# Fitting a minibinder to the helices of a stress-response A/B barrel protein

A binder that covers a mixed surface has to bury the greasy side chains while leaving the polar ones with either a partner or access to water. That was the problem posed by this target, a stress-response A/B barrel domain-containing protein from leotiomyceta. Its largely helical site set alanine, methionine and valine among lysines, aspartates and asparagines.

Target sequence, possibly a single domain of the protein: MPITRVTLFKVPEEEHRQQLLAMYKTMAQDALKDGKPYIRSVRAGSTFDDQRRQGYTLAVVSEFDSVDDMNYYDNDCKAHANLKVVAKNVHQGVMMTFFESVTN

Starting binder, 77 residues: GYLTKEEAKTILNTFAMVIQRNNINDPRFSQAVWILYLGYREGEKRKVDKEEMRKVFESMKKYMTKEEAIKLIKILQ

Predicted starting complex, target first:
């Protein structure tokens, strides 16, 4: 059952947002499990200035085939580890949640 | 000298693993990871200086296993 993951970051500096977005732009190709791409999709962007965004300036929606693949992403994926090192240096807050969609 | 794309990838992956495993919060190391990422993705456009990475390696070496350090020494001379 596919898993949808939403990750929001508070990244105040534009240069830092561009660094993370560059890494996300190629994440689906760079992230490998047993030498093969395993992430269904990654969509990321800077958020529009809207009072409801509550300081979350960068948004990511990713999809995995299973919770096991998402756990691999969090615990074992080298591409994600590289991103997390950069993200840790530049963000001031993160929210992540994941779910099985009840829609298409 | 400059790192090849594959050398940059190897160092990148090792640095990132060491930083995460040790919960290191040092902007110099995070910046090095970003520079290596660019060297891997963009190659000739974003050449990575071996000497600069050797300096970062020396600062990070105390957090590495012996095997990790030997691997990177072979690349960085």

All structures and binding changes described here came from computation, and none was observed in an experiment.

The binder's first helix lay against target Lys78, Asn82 and Val85, and the following loop reached target Lys88. Its second helix ran from target Val85 and Asn89 across Gln19, Ala22 and Met23 to Thr26 and Asp30. Each round made replacements in the parent sequence, meaning the best design so far, and was judged against it.

## Round 1: Y37L

Variant Y37L was predicted to be strongly affinity-lowering. In the second helix, binder Tyr37 had packed against target Met23 and hydrogen-bonded to Thr26 and the Ala22 backbone. With leucine, the binder could not be placed reliably. Leucine is hydrophobic but shorter and lacks a ring, so greasiness alone was apparently not enough. The parent sequence stayed.

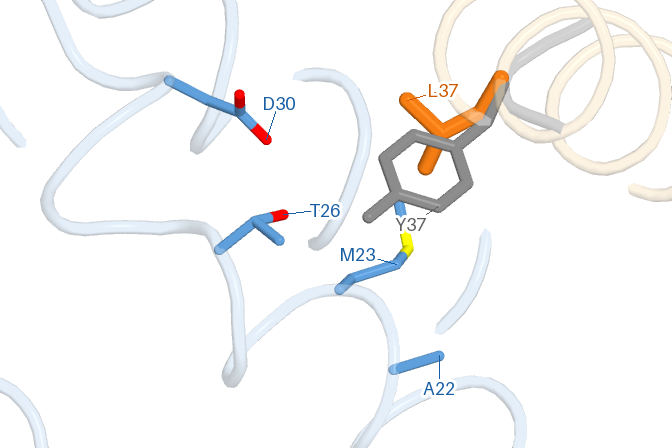
Y37L laid onto the parent's pose beside target Ala22, Met23, Thr26 and Asp30, with the old side chain gray, the new one orange and target residues blue. Throughout, dashed lines are the polar contacts of just the one model drawn; the text goes by what most predictions agree on, which may be fewer bonds.

## Round 2: N23D

For N23D, the computed binding verdict was neutral. Binder Asn23, in the loop, had hydrogen-bonded to target Lys88, and aspartate made this a salt bridge. Exposed charge pairs often gain little because water already solvates both partners, which may have applied here. Asn23 was retained.

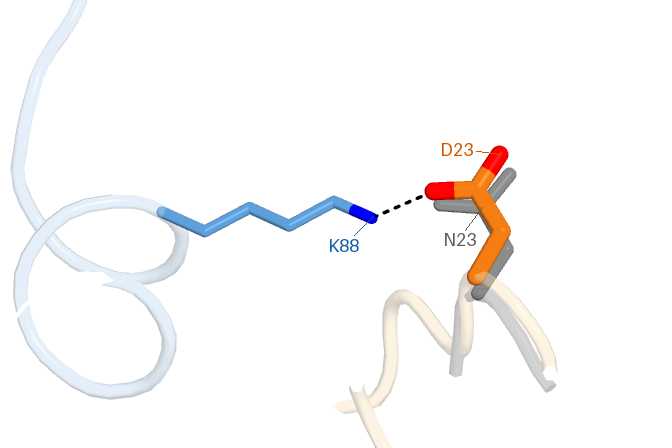
N23D with target Lys88.

## Round 3: I24V

The predicted call on I24V was little change in binding. Binder Ile24, also in the loop, only grazed target Lys88, as did the smaller valine. There seemed to be little packing to lose, and the replacement was not kept.

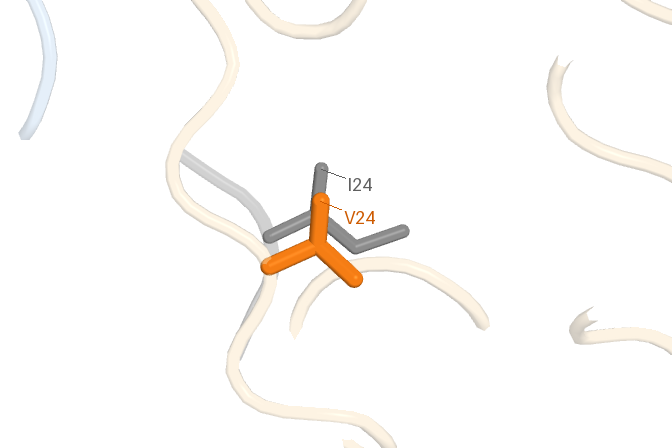
I24V, with no target residue near enough to draw.

## Round 4: Q31L

Variant Q31L was modelled as affinity-preserving. Neither glutamine nor leucine at this position in the binder's second helix held a lasting contact with the target, so the added hydrophobic surface presumably found nothing to cover. Gln31 stayed.

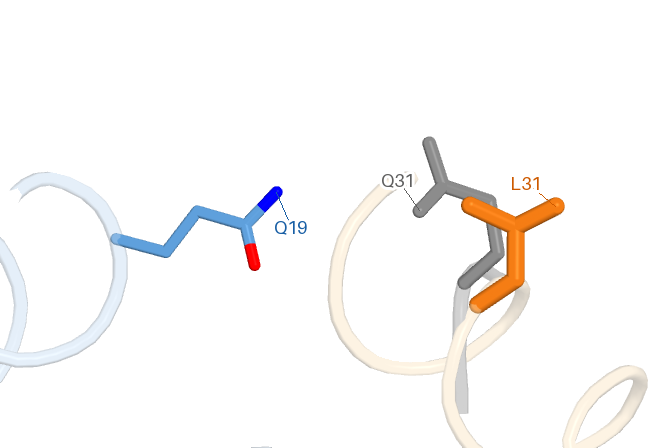
Q31L near target Gln19.

## Round 5: L12Y, N13H and W34F

For L12Y, N13H and W34F together, the predicted verdict was strongly unfavorable. In the first helix, binder Leu12 had rested on target Asn82, while Asn13 had hydrogen-bonded to Asn82 and packed against Lys78. Binder Trp34, in the second helix, had covered target Gln19, Ala22 and Met23.

The variant had no dependable bound structure and was discarded. Crowding near Asn82 or a smaller ring over Met23 could have been responsible, but the effects could not be separated.

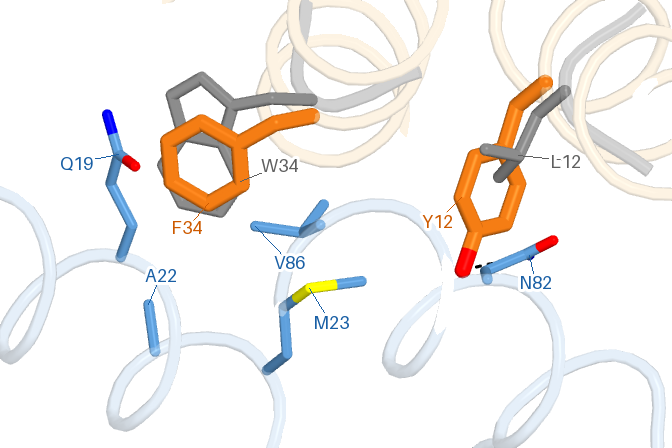
W34F and L12Y with target Gln19, Ala22, Met23, Asn82 and Val86.

## Round 6: Y37R

The predicted call on Y37R was much weaker binding. Binder Tyr37's contacts with target Ala22, Met23 and Thr26 gave way to an uncertain placement of the whole binder. Arginine has length and hydrogen-bond donors, but its flexible, charged side chain probably suited this nonpolar patch poorly. Together with leucine, it suggested a need for an aromatic ring. Tyr37 remained.

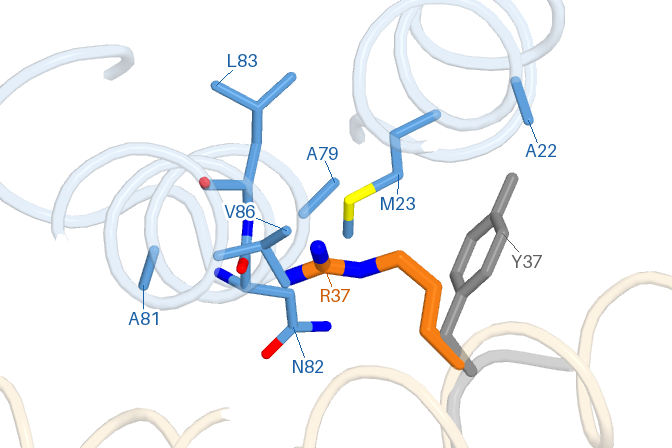
Y37R laid onto the parent's pose among target Ala22, Met23, Ala79, Ala81, Asn82, Leu83 and Val86.

## Round 7: Y37W

Variant Y37W was predicted to be affinity-enhancing. Binder Trp37 gave up tyrosine's hydrogen bonds to target Thr26 and the Ala22 backbone, and packed against Ala22 and Met23. Elsewhere, binder Gln20 gained contact with target Ala81.

Those hydrogen bonds were evidently dispensable. The likelier requirement was a broad, flat face over the methionine and alanine, which tyrosine and tryptophan both offer. This variant became the parent sequence.

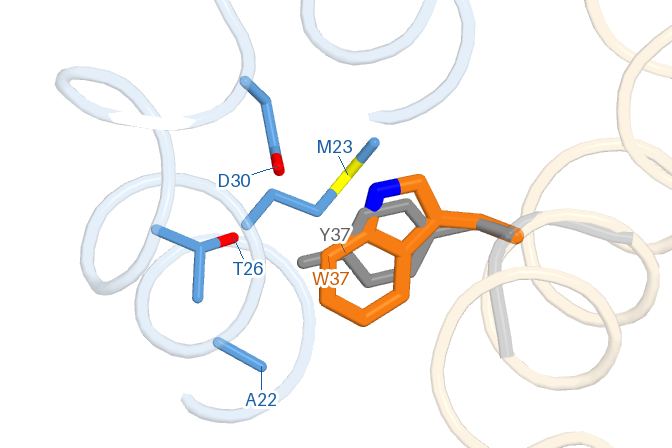
Y37W with target Ala22, Met23, Thr26 and Asp30.

## Round 8: F29Y, S30A and R41H

For F29Y, S30A and R41H, all in the binder's second helix, the computed verdict was strongly favorable. Position 29 made no sustained target contact before or after. Binder Ser30 had hydrogen-bonded to target Asn89 and the Val85 backbone, whereas alanine kept only the packing against Asn89. Binder His41 still rested on target Thr26, with a hydrogen bond to Asp30 in place of arginine's salt bridge. Binder Asn25 also gained packing against target Lys88.

Alanine favors helices, and histidine has less flexibility to lose on binding than arginine. Either might have helped, but no replacement was tested alone. All three were carried forward.

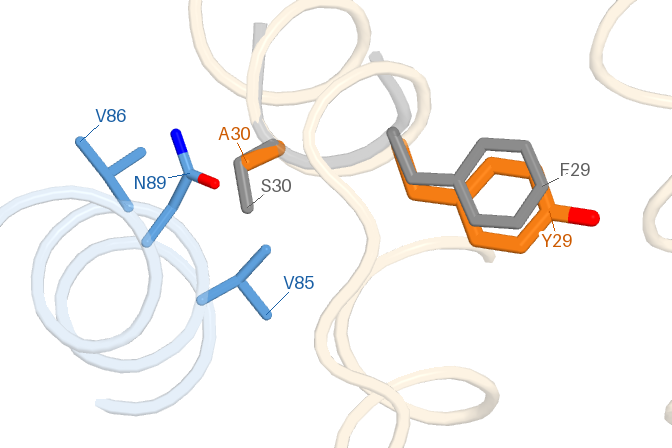
S30A and F29Y with target Val85, Val86 and Asn89.

## Round 9: L12A

The predicted call on L12A was stronger binding. Binder Leu12 had packed against target Asn82, which alanine hardly reached. Other contacts shifted: binder Met17 gained packing against target Lys78, and binder Ala30 against Val85. Binder Gln20 left target Ala81 and Val85 and hydrogen-bonded to Lys84.

Removing bulk beside a polar target residue may have let the first helix settle more comfortably. Ala12 joined the parent sequence.

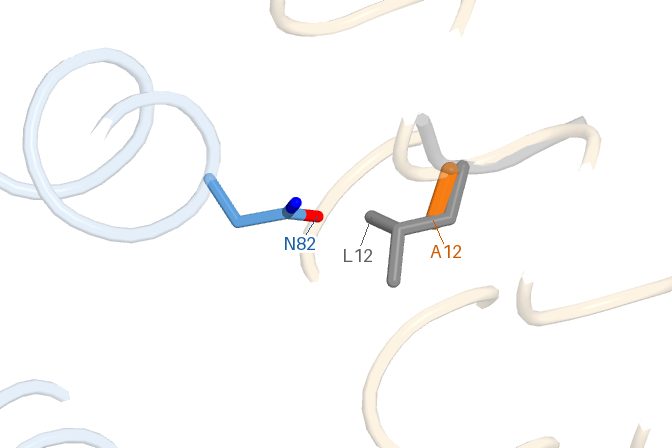
L12A with target Asn82.

## Round 10: M17Y

Variant M17Y was modelled as strongly affinity-lowering. Binder Met17, in the first helix, had lain against target Asp76 and Lys78, but tyrosine kept no stable contact. A flexible methionine can follow the hydrocarbon stem of a lysine, and a rigid ring probably could not adopt that path. Met17 was kept.

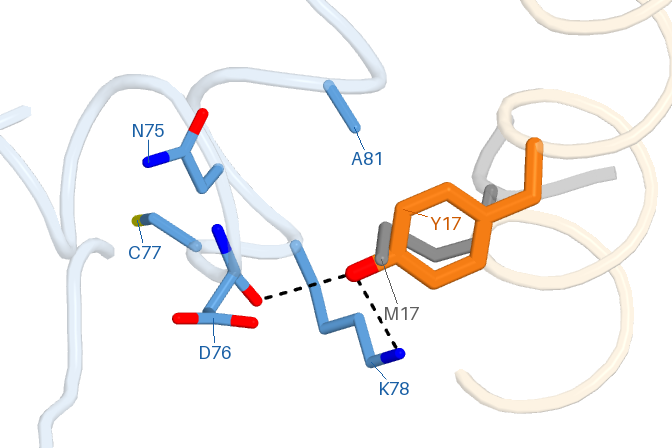
M17Y with target Asn75, Asp76, Cys77, Lys78 and Ala81.

## Round 11: Q20F

For Q20F, the predicted verdict was strongly unfavorable. Binder Gln20, in the first helix, had hydrogen-bonded to target Lys84. Phenylalanine merely packed against that lysine, while binder Met17 gained contact with target Ala81. The new packing apparently could not make up for depriving a charged group of its polar partner. Gln20 stayed.

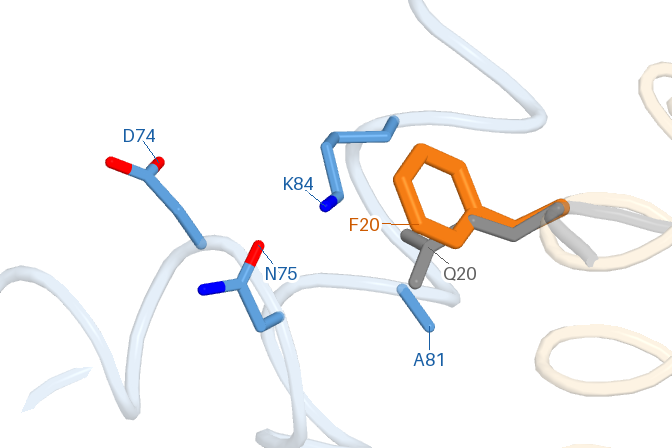
Q20F with target Asp74, Asn75, Ala81 and Lys84.

## Round 12: I19V, I24V and Y40L

The predicted call on I19V, I24V and Y40L was weaker binding. Valine at binder position 19, in the first helix, still packed against target Val85. The faint contacts of binder Ile24 with target Lys88, and of second-helix Tyr40 with target Asp30, disappeared. Binder His41 also lost a hydrogen bond it had been making to target Thr26.

I24V had been neutral in an earlier parent, which cast suspicion on the other two without singling out either. None was adopted.

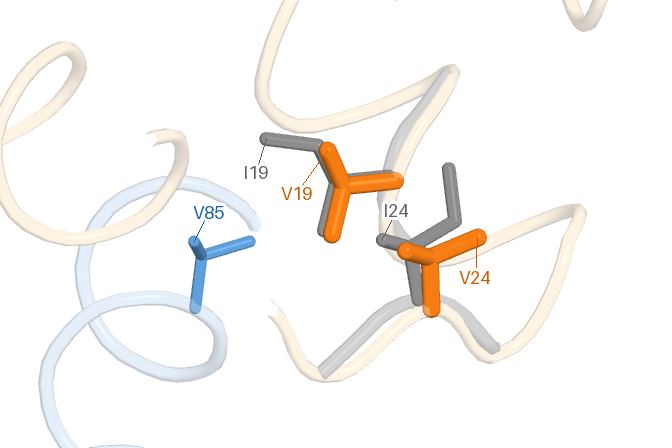
I19V and I24V with target Val85.

## Round 13: N23D

Variant N23D, now made in the updated parent sequence, was predicted to be affinity-preserving. Binder Asp23 again turned the hydrogen bond with target Lys88 into a salt bridge. Agreement across two backgrounds suggested that a neutral partner served this lysine as well as a charged one. Asn23 remained.

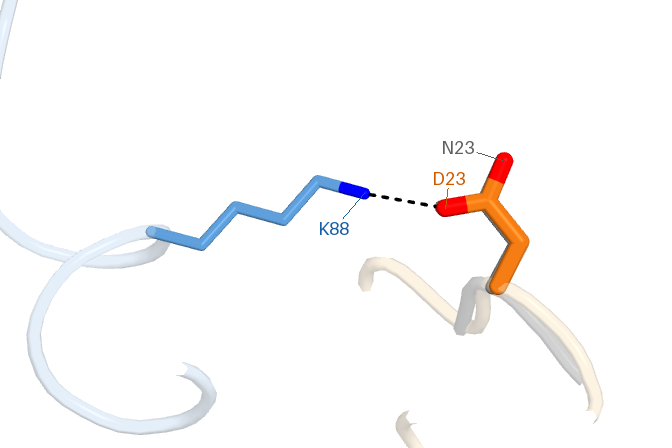
N23D in the updated parent, with target Lys88.

## Round 14: N13S, N25Q and W37E

For N13S, N25Q and W37E, the computed verdict was strongly unfavorable. Binder Asn13 had engaged target Lys78 and Asn82, loop residue Asn25 had packed against Lys88, and Trp37 had covered Ala22 and Met23. No trustworthy complex emerged for the variant, which was dropped. A carboxylate in place of the ring was the natural suspect after rounds 1 and 6, though the other replacements may have contributed.

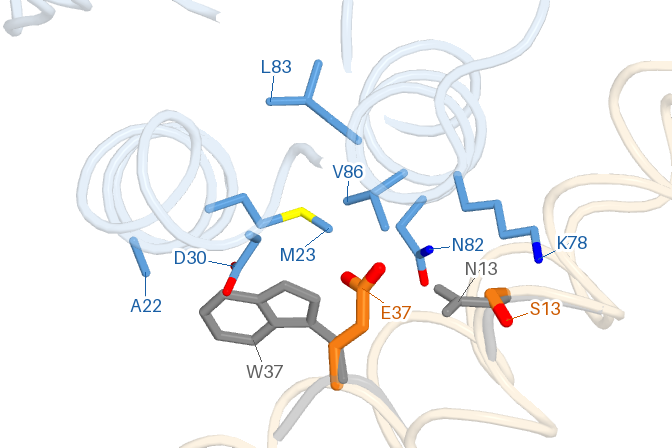
W37E and N13S laid onto the parent's pose with target Ala22, Met23, Asp30, Lys78, Asn82, Leu83 and Val86.

## Round 15: P27K

The predicted call on P27K was essentially unchanged binding. Binder Pro27, near the start of the second helix, just brushed target Asn89, and lysine did the same. The position seemed too peripheral for the new charge to matter. Pro27 was retained.

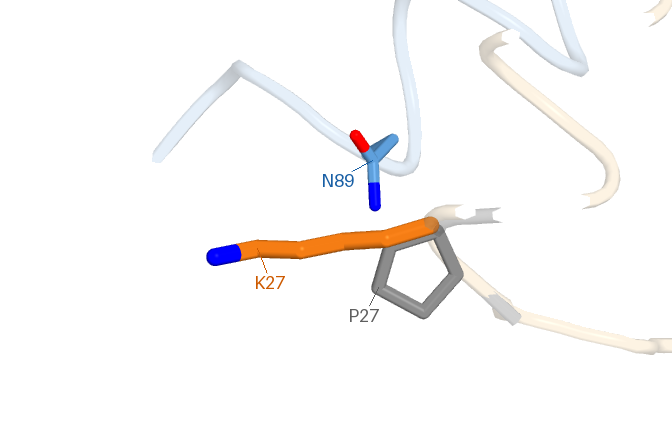
P27K with target Asn89.

## Round 16: N25K, A30V and W37T

The variant combining N25K, A30V and W37T was modelled as strongly affinity-lowering. The parent's Asn25 had rested on target Lys88, its Ala30 on Val85 and Asn89, and its Trp37 on Ala22 and Met23. Afterwards, the binder's position was unresolved. Lysine might have repelled Lys88, valine might have crowded a close fit, and threonine lacked a ring. No single cause could be assigned, and the parent sequence stood.

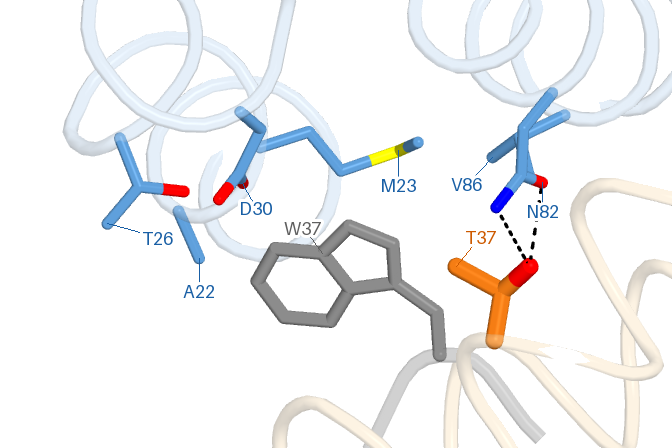
W37T with target Ala22, Met23, Thr26, Asp30, Asn82 and Val86.

## Round 17: Q20N, P27K and W37Y

For Q20N, P27K and W37Y, the predicted verdict was neutral. Binder Asn20 traded glutamine's hydrogen bond to target Lys84 for one to the Ala81 backbone, and packed against Lys84. Binder Lys27, like proline, skimmed target Asn89. Binder Tyr37 covered target Ala22 and Met23 and restored the hydrogen bonds to Thr26 and the Ala22 backbone.

Elsewhere, binder Asn25 hydrogen-bonded to the target Lys88 backbone and Trp34 gained packing on Ala22. Binder Ala30 lost contact with target Val85, and His41 lost its bond to Thr26. Gains and losses may have cancelled, so this did not establish tyrosine as tryptophan's equal. The parent sequence was kept.

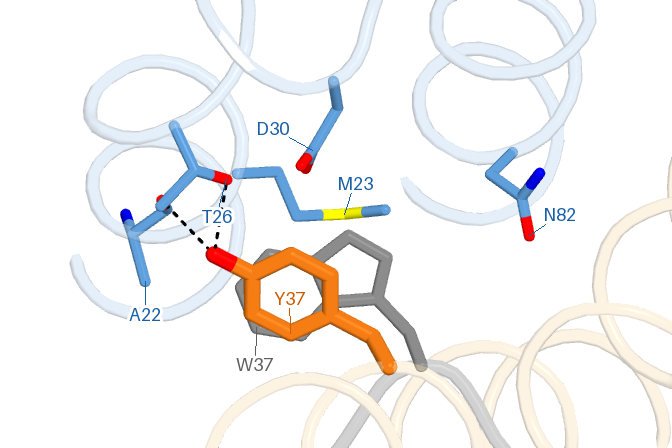
W37Y with target Ala22, Met23, Thr26, Asp30 and Asn82.

## The final design

The best design came from round 9 and carried L12A, F29Y, S30A, Y37W and R41H. Its interface was modelled with confidence, and it was predicted to bind far better than the starting binder.

Final sequence: GYLTKEEAKTIANTFAMVIQRNNINDPRYAQAVWILWLGYHEGEKRKVDKEEMRKVFESMKKYMTKEEAIKLIKILQ

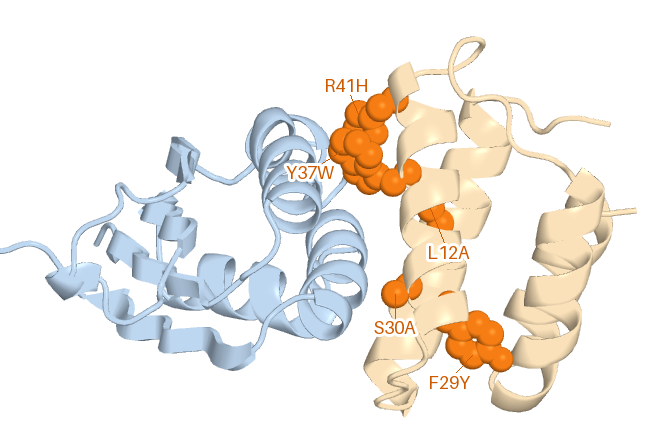
The final complex, with the target pale blue, the binder pale orange and side chains that differ from the start as orange spheres.

## What this target wants from a binder

The predictions most clearly favored an aromatic ring at binder position 37, preferably tryptophan, over target Ala22 and Met23, with Trp34 alongside. Binder Ala16, Ile19, Ala30 and Val33 supplied nonpolar packing along the target stretch from Ala81 to Asn89, centered on Val85, though their individual contributions were not isolated. Small Ala12 was favored beside target Asn82, and flexible Met17 against Asp76 and Lys78.

The favored design met the polar target residues with polar side chains: binder Asn13 for Asn82, Gln20 for Lys84, Asn23 for Lys88, and His41 for Thr26 and Asp30. His41, like Tyr29 and Ala30, was supported only as part of a group.

The predictions argued against nonaromatic residues at position 37, tyrosine at 17 and phenylalanine at 20. They offered no reward for a salt bridge from position 23 or for the single replacements tried at peripheral positions 24, 27 and 31.